# Fitting a nanobody to a mixed aromatic and charged antitoxin surface

A binder at this site has to cover aromatic rings that lie among charged side chains. Burying a ring is usually favorable, but stripping water from a neighboring charge costs energy unless a partner compensates. The target is an addiction module antitoxin from Bacteroidota, and the binder is a nanobody. All structures and binding effects described here are computed predictions rather than measurements.

Target sequence: MMNEDDESQEFLYTIIPTSIYKKELKKYKKQPKKFDKIEKIVQILMEKGSEGIPFDRYPHLLTGNYKGCMECHIEPDLLLIWKQYEEEKLIILNRVGTHSELFN

Starting nanobody: QVQLQESGGGLVQPGGSLTLSCAASGYISSLIIMGWFRQAPGKENEGVAAISLEDGITTYADSVKGRFTISRDNAKDTVYLRMNSLKPEDTAIYYCASIDRSVGDDSLFKYWGQGTQVTVSS

Predicted complex (target, then binder):
């Protein structure tokens, strides 16, 4: 009874941003509300992977140029694109930006 | 302003089928995603299915995969939820909801319909 459950924070996935992602993220570092939303979603990916993204963020697989990647909405017109490698427990953050920025 | 109107709910036996419809009207040109949520008595609202109005990509809750299908009409103002192999646990009020690209709220699904009751009982 005396011992609390020993709870350690487990991160199931290693997060690696691409150089393009880092460039795109830079402009949001000056926008604290958007940056915080992006980082909260990335935290979910690190802890739980794609399965942790809530339904109302509309997580889904992409086709075409981003075949094999996942996408979700951080805001209606702020998107995050990543690819999950399940055997490696690795998530590559590919892009973050508006629909027109990512798909023009 | 956007209005969403559901229809197609009703009483059905376990194993039966229903198709729900949701029609969007008003200023709908910037809607990008429509979907279905449901709320059973005493439970929280949960996502069921959603479809992009732009490219038709769909997503489903695990509990309905293989049984439910979301689709859209060519005009992109109406979505359908075809529900097969219905179970008592599918009993709920089903709400249509949509995301508007031009609205910068913290909540993605901004517009909601009034709901339609689906009851699965023998």
């Amino acid at each position: 009874m005396m011992n609390e459950d020993d709870e350690s924070q487990e991160f199931l996935y290693t997060i690696i941003p691409t150089s393009i992602y880092k460039k795109e993220l830079k402009k949001y570092k000056k926008q604290p509300k958007k940056f915080d939303k992006i980082e909260k979603i990335v935290q979910i990916l690190m802890e739980k992977g794609s399965e942790g993204i809530p339904f109302d963020r509309y997580p889904h697989l992409l086709t075409g140029n981003y075949k094999g990647c996942m996408e979700c909405h951080i805001e209606p017109d702020l998107l995050l694109i990543w690819k999950q490698y399940e055997e490696e427990k690795l998530i590559i953050l590919n892009r973050v930006g508006t629909h027109s920025e990512l798909f023009n | 302003q956007v209005q969403l109107q559901e229809s197609g709910g009703g009483l059905v036996q376990p194993g039966g089928s229903l198709t729900l419809s949701c029609a969007a009207s008003g200023y709908i040109s910037s809607l990008i995603i429509m979907g279905w949520f449901r709320q059973a008595p005493g439970k929280e609202n949960e996502g069921v299915a959603a479809i992009s109005l732009e490219d038709g990509i769909t997503t489903y809750a695990d509990s309905v995969k293989g049984r439910f299908t979301i689709s859209r009409d060519n005009a992109k103002d109406t979505v359908y939820l075809r529900m097969n192999s219905l179970k008592p646990e599918d009993t709920a009020i089903y709400y249509c909801a949509s995301i508007d690209r031009s609205v910068g709220d913290d909540s993605l699904f901004k517009y909601w319909g009034q709901g339609t009751q689906v009851t699965v009982s023998s």

Numbering runs sequentially along each chain and follows no antibody scheme. Initially, the binder's Ile33 (CDR1), Phe37 (framework) and several CDR2 residues gather around target Phe55 and Tyr58. In CDR3, Leu108 lies against target Arg57, His73, Glu75 and Pro76, while Arg101 and Asp106 form salt bridges with target Asp77 and Lys37, respectively.

All substitutions are in the binder. Each mutant is compared with the parent sequence, meaning the best design so far.

## p.Ile51Tyr + p.Asp100Met + p.Arg101Tyr + p.Phe109Pro

This mutant is predicted to weaken binding greatly, and it cannot be placed reliably on the target. In the parent sequence, Arg101 pairs with target Asp77 and Phe109 rests on target Asp56, while Ile51 and Asp100 are peripheral. Losing the charge or constraining CDR3 with proline could each contribute.

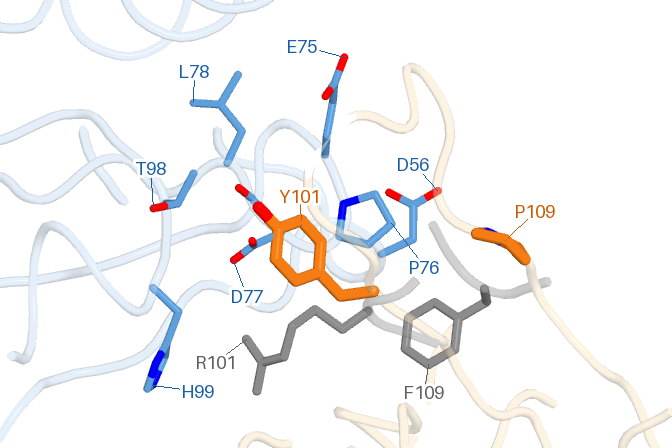
p.Arg101Tyr + p.Phe109Pro overlaid on the parent pose near target Asp56 and Asp77, with old side chains gray, new ones orange and target residues blue. Dashes in these pictures mark polar contacts in a single prediction; some don't hold up in repeat predictions, and the text doesn't count them.

## p.Ser107Asn + p.Leu108Ile

Predicted binding is weaker with this CDR3 pair. Binder position 107 has no lasting contact either way. Ile108 keeps leucine's partners and adds target Asp56, so the contacts do not explain the loss.

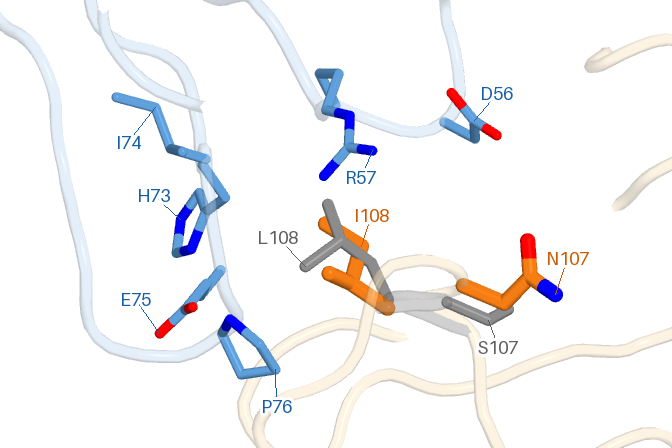
p.Ser107Asn + p.Leu108Ile with target Asp56, Arg57, His73 and Glu75.

## p.Ile51Tyr + p.Arg101Val

The predicted effect is negative. In CDR2, Tyr51 only grazes target Tyr58, as isoleucine does. Val101 still meets target Asp77, but it is short and uncharged, and losing both the salt bridge and the contact with target His99 is a plausible cause.

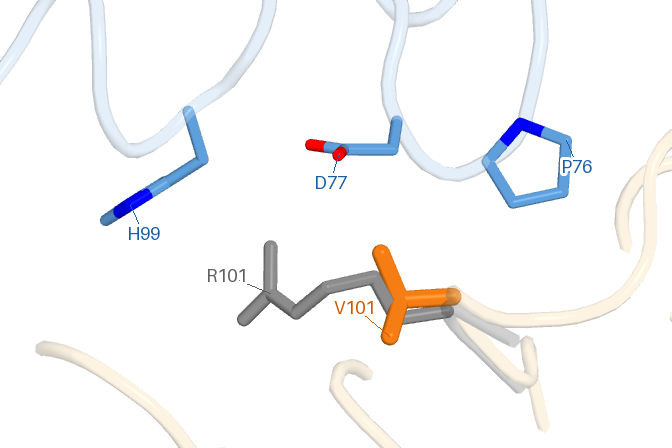
p.Arg101Val with target Pro76, Asp77 and His99.

## p.Ile33Phe + p.Ser52Asn

These substitutions bring a large predicted loss, with no dependable bound structure. Ile33 normally sits against target Tyr58 and His73, and Ser52 makes a backbone hydrogen bond with that tyrosine. Both replacements are larger and may crowd its ring.

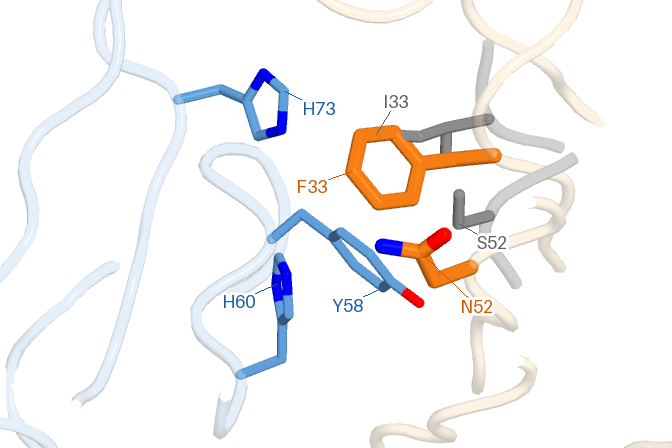
p.Ile33Phe + p.Ser52Asn with target Tyr58, His60 and His73.

## p.Leu53Thr + p.Glu54Asp + p.Ile57Tyr + p.Arg101Pro

The result is a much poorer predicted binder whose placement is uncertain. Binder positions 53 and 54 contribute little contact beforehand. Likelier causes are the bulkier Tyr57, where isoleucine meets target His60, and Pro101, which cannot form a salt bridge with target Asp77.

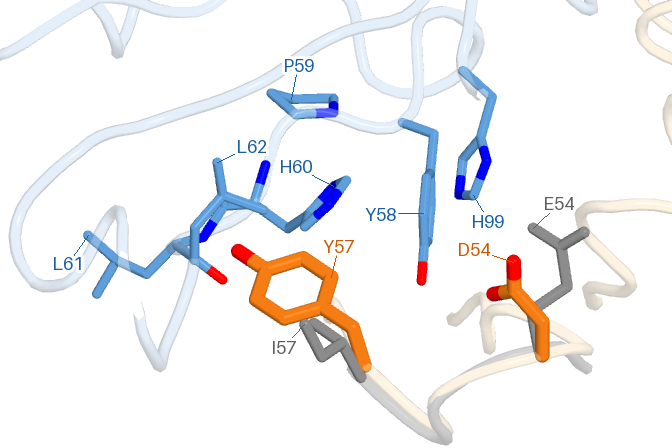
p.Glu54Asp + p.Ile57Tyr overlaid on the parent pose, with target Tyr58, His60 and His99.

## p.Ile33Val + p.Glu54Gly + p.Arg101Phe + p.Leu108Ile

Together these are predicted to weaken binding. Val33 loses target His73, Gly54 loses a faint contact with target His99, and Ile108 loses target Pro76. Phe101 stays beside target Asp77 without balancing its charge. The interface thins in several places, so no single substitution can be blamed.

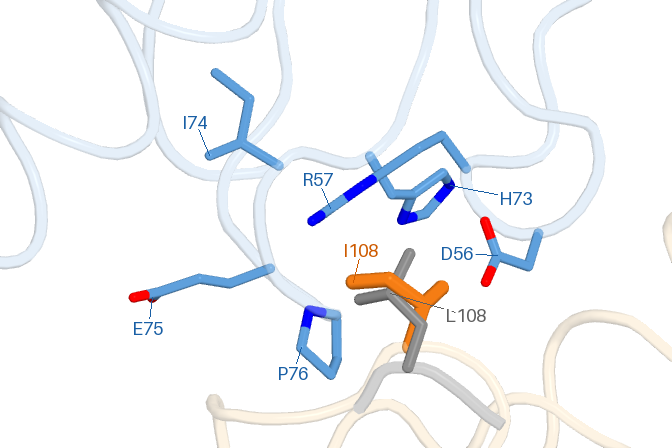
p.Leu108Ile with target Arg57, His73, Glu75 and Pro76.

## p.Glu54Ser + p.Ile57Phe + p.Arg101Lys + p.Leu108Ile

Predicted binding is far weaker, and no trustworthy complex emerges. Lysine preserves the positive charge that faces target Asp77, so that charge alone is not enough to sustain this combination. Phe57 may fit poorly beside target His60, but its effect is not isolated.

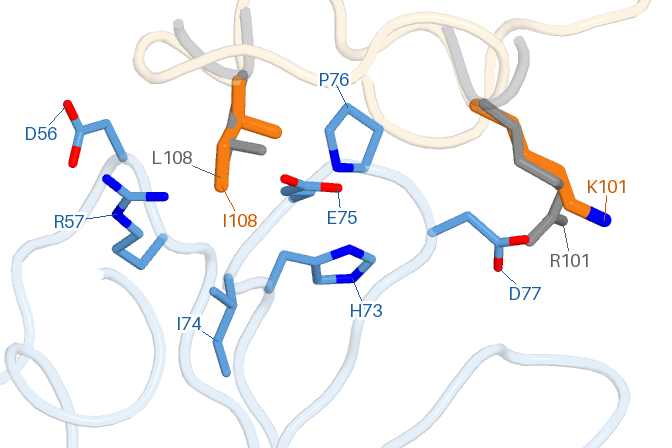
p.Arg101Lys + p.Leu108Ile with target His73, Glu75 and Asp77.

## p.Ile32Tyr + p.Thr58Ile

The predicted effect is strongly negative. In CDR1, Tyr32 turns glancing contacts with target His73 and Pro76 into close packing, while the binder's Ile58 in CDR2 loses a marginal contact with target His60. These changes do not account for so large a loss, and they show that added contact need not help.

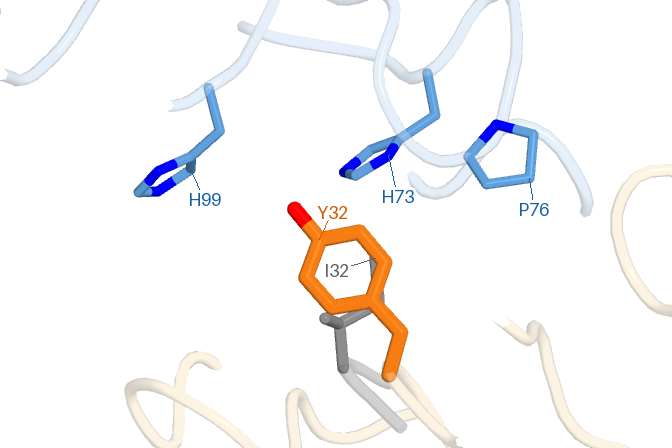
p.Ile32Tyr with target His73, Pro76 and His99.

## p.Ile57Arg + p.Asp106Glu

This pair gives a predicted loss. The binder's Arg57 keeps the backbone hydrogen bond to target Tyr58 and the contact with target His60. Glu106, however, loses the salt bridge to target Lys37, and Arg101 comes off target His99. Glutamate is one methylene longer than aspartate, which suggests that this bridge depends on reach as well as charge.

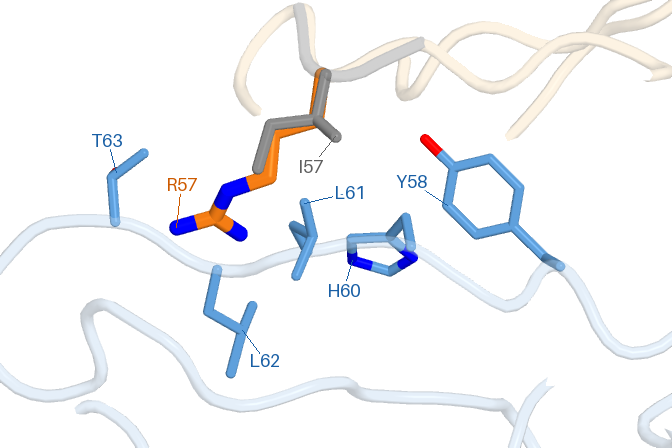
p.Ile57Arg with target Tyr58, His60 and Thr63.

## p.Arg101Pro + p.Ser102Glu

Changing these CDR3 neighbors is predicted to weaken binding sharply, leaving the bound arrangement unresolved. Proline removes the partner of target Asp77 and restricts the backbone. Glu102 replaces a serine with no persistent contact, but adds negative charge to a loop facing acidic target residues.

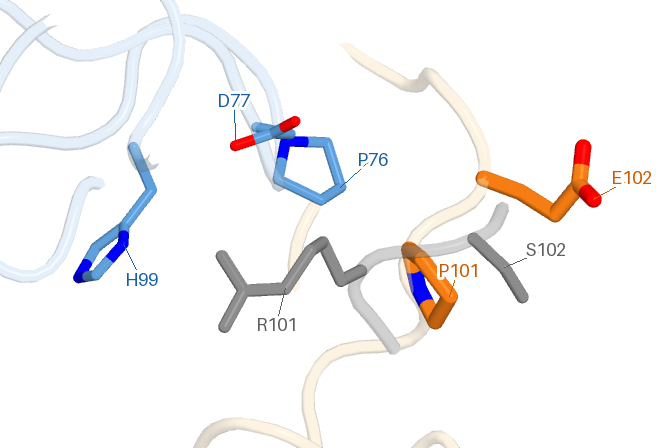
p.Arg101Pro + p.Ser102Glu with target Pro76, Asp77 and His99.

## p.Ile33Val + p.Gly104Asp + p.Asp105Gly + p.Leu108Ile

This combination is predicted to strengthen binding and becomes the parent sequence. Val33 keeps target Tyr58 but loses target His73, and Ile108 loses target Pro76. Asp104 makes no lasting contact, while Gly105 brushes target Lys37 and Glu75 as well as Pro76, which aspartate already grazes.

Val33 and Ile108 also occur in poorer predicted binders, which draws attention to the exchange at 104 and 105. Moving the carboxylate may ease repulsion from target Glu75, and glycine may let the loop settle closer, although no mutant isolates this.

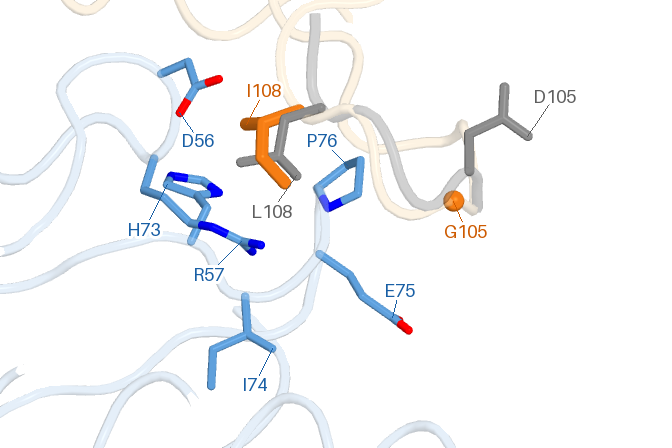
p.Asp105Gly + p.Leu108Ile with target His73, Glu75 and Pro76.

## p.Glu54Asp + p.Phe109Val

A large predicted loss follows, with no convincing placement on the target. Glu54 only skims target His99, whereas Phe109 lies against target Asp56. Trading that broad ring for a small branched side chain is the likelier cause.

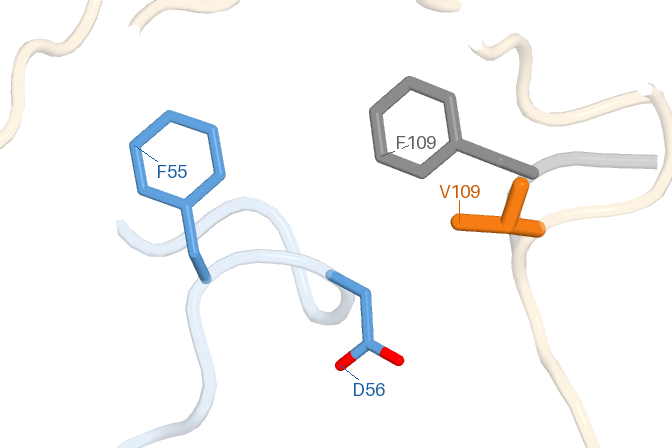
p.Phe109Val with target Phe55 and Asp56.

## p.Val33Ile + p.Gly105Asp + p.Ile108Leu + p.Phe109Lys

This mutant is a far poorer predicted binder, and its contacts cannot be assigned. Three substitutions restore starting residues, and the fourth removes the ring beside target Asp56. Lysine might seem a natural partner for aspartate, but a flexible charged chain probably cannot replace a flat packing surface.

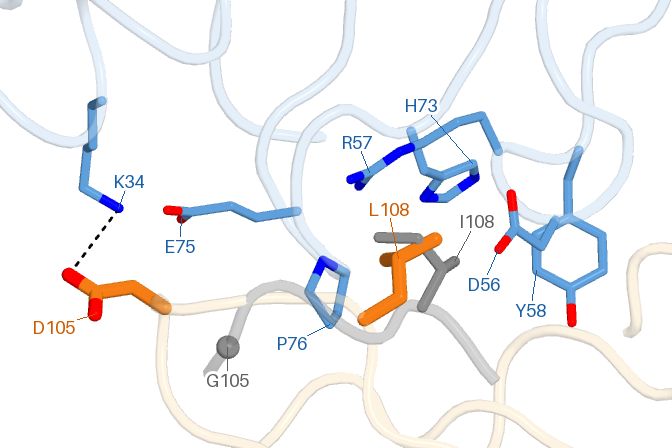
p.Gly105Asp + p.Ile108Leu with target Arg57, His73, Glu75 and Pro76.

## p.Ser52Ile + p.Ile57Ser

Predicted binding is much weaker with this CDR2 pair. Both positions lose their backbone hydrogen bonds to target Tyr58, Ser57 leaves target His60, and binder Thr59 stops packing against target Phe55 and Tyr58. Ile52 and Phe109 do contact that tyrosine, apparently without compensating. Since even backbone bonds disappear, the loop has probably shifted.

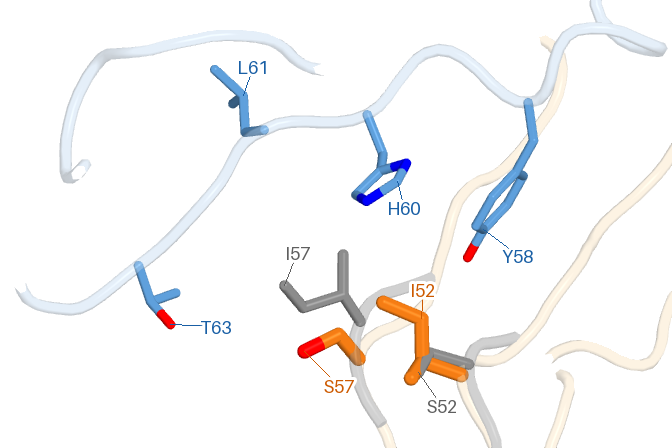
p.Ser52Ile + p.Ile57Ser with target Tyr58 and His60.

## p.Glu54Asp + p.Lys110Asn

The predicted effect is positive, and both substitutions are carried forward. The shorter Asp54 gives up a faint contact with target His99, and Asn110 in CDR3 gains one with target Pro76. Such marginal changes do not explain the gain. Asp54's presence here does support the inference that valine drives the loss in p.Glu54Asp + p.Phe109Val.

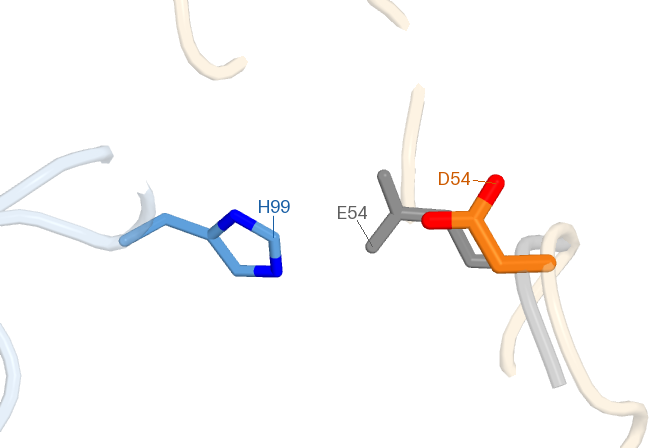
p.Glu54Asp with target His99.

## p.Ser107Lys + p.Phe109Tyr

This pair yields a predicted gain and joins the parent sequence. Tyr109 keeps a ring against target Asp56 and adds a hydroxyl that may suit the polar surroundings. Lys107, like serine, only grazes target Pro76, but its charge could complement the acidic surface nearby.

There are apparent costs. Binder Asp106 now lies near the similarly charged target Glu75, Ile57 loses its hydrogen bond to target Tyr58, Thr59 leaves target Phe55, and Ile108 leaves target Arg57. The contacts alone would not suggest this outcome.

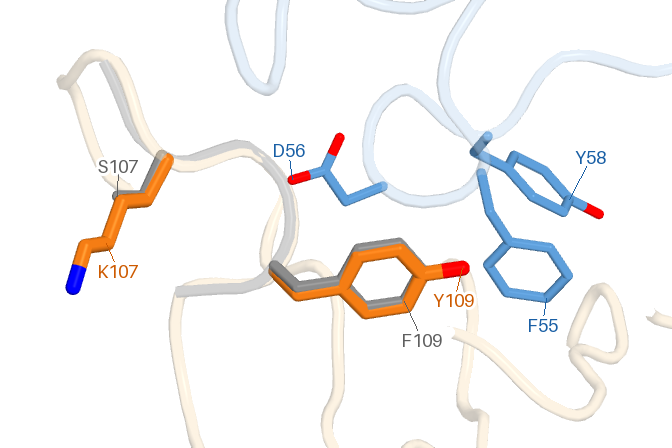
p.Ser107Lys + p.Phe109Tyr with target Phe55, Asp56 and Tyr58.

## p.Ser52Thr + p.Arg101Lys

Predicted binding is essentially unchanged, so the parent sequence stays. Arg101 by now contacts target Asp77 and His99 without a salt bridge, and lysine, also long and positive, does the same. Thr52 and Ile57 gain hydrogen bonds to target Tyr58, while binder Ile99 loses that ring and Ile108 loses its current contact with target Asp56. These changes may cancel.

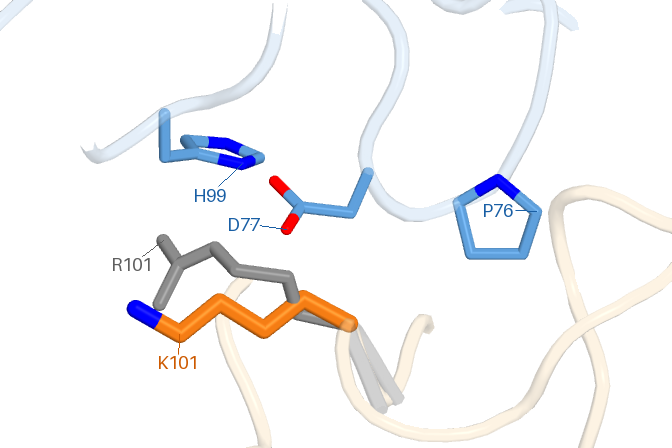
p.Arg101Lys with target Pro76, Asp77 and His99.

## p.Tyr109Trp + p.Asn110Gln

Enlarging both residues is predicted to weaken binding greatly. Trp109 adds a hydrogen bond to the backbone of target Asp56, Gln110 remains marginal, and CDR2 recovers some contacts. However, Ile99 loses target Tyr58 and Ile108 loses target Asp56. The larger ring may displace CDR3, but the preceding neutral mutant shares those losses, so they cannot fully explain the result.

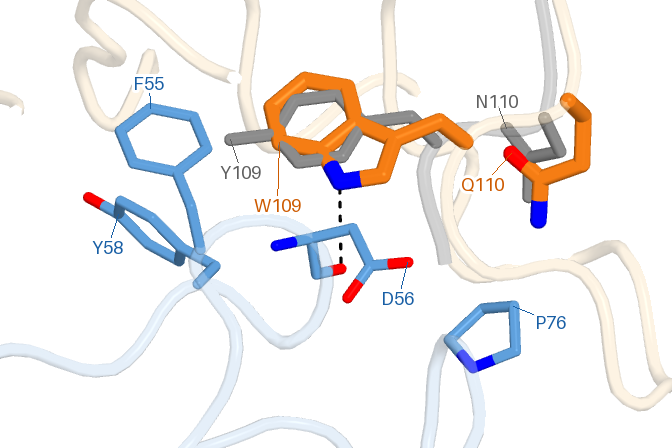
p.Tyr109Trp + p.Asn110Gln with target Asp56, Tyr58 and Pro76.

## p.Arg101Met + p.Gly105Asp

The predicted loss is large. Met101 keeps arginine's contacts with target Asp77 and His99, while Asp105 skims target Glu75 and Pro76 and loses glycine's light contact with target Lys37. Contacts elsewhere shift as in the preceding mutant. Both substitutions make CDR3 more negative beside acidic target residues, so electrostatics is a reasonable explanation.

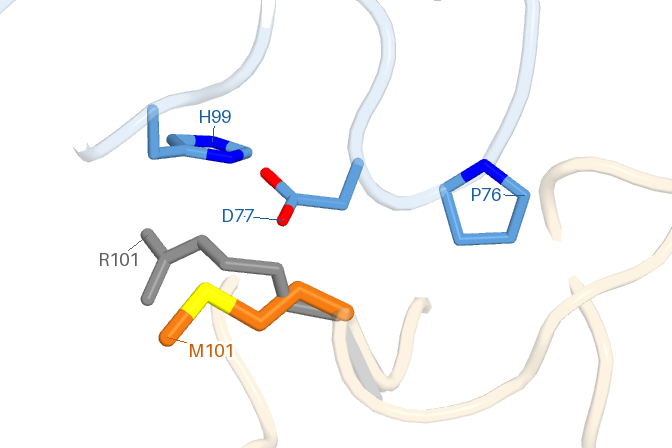
p.Arg101Met with target Pro76, Asp77 and His99.

## What this target wants from a binder

The best design carries p.Ile33Val + p.Glu54Asp + p.Gly104Asp + p.Asp105Gly + p.Ser107Lys + p.Leu108Ile + p.Phe109Tyr + p.Lys110Asn. Its predicted binding is far stronger than the starting nanobody's, and its interface is modelled with confidence.

Final sequence: QVQLQESGGGLVQPGGSLTLSCAASGYISSLIVMGWFRQAPGKENEGVAAISLDDGITTYADSVKGRFTISRDNAKDTVYLRMNSLKPEDTAIYYCASIDRSVDGDKIYNYWGQGTQVTVSS

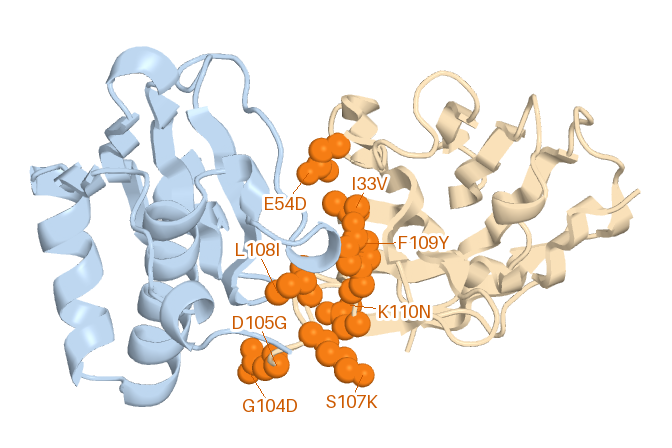
The whole final complex, with the target pale blue, the binder pale orange and side chains that differ from the start as orange spheres.

The predictions favor nonpolar cover for target Phe55 and Tyr58, supplied by binder Val33, Phe37, Ala50 and Ile99. In CDR3, they favor a long, positive side chain at 101 against target Asp77 and His99, aspartate at 106 for target Lys37, and a branched aliphatic residue at 108 against target Asp56, His73 and Glu75. Position 109 does best with a single aromatic ring on target Asp56, and position 105 with glycine.

They disfavor combinations that remove the charge at 101, return aspartate to 105, lengthen Asp106, or place valine, lysine or tryptophan at 109. Mutants with aromatic residues at binder positions 32, 33, 51 or 57 also fare poorly. Because every mutant changes several residues, each of these preferences is an inference from combinations.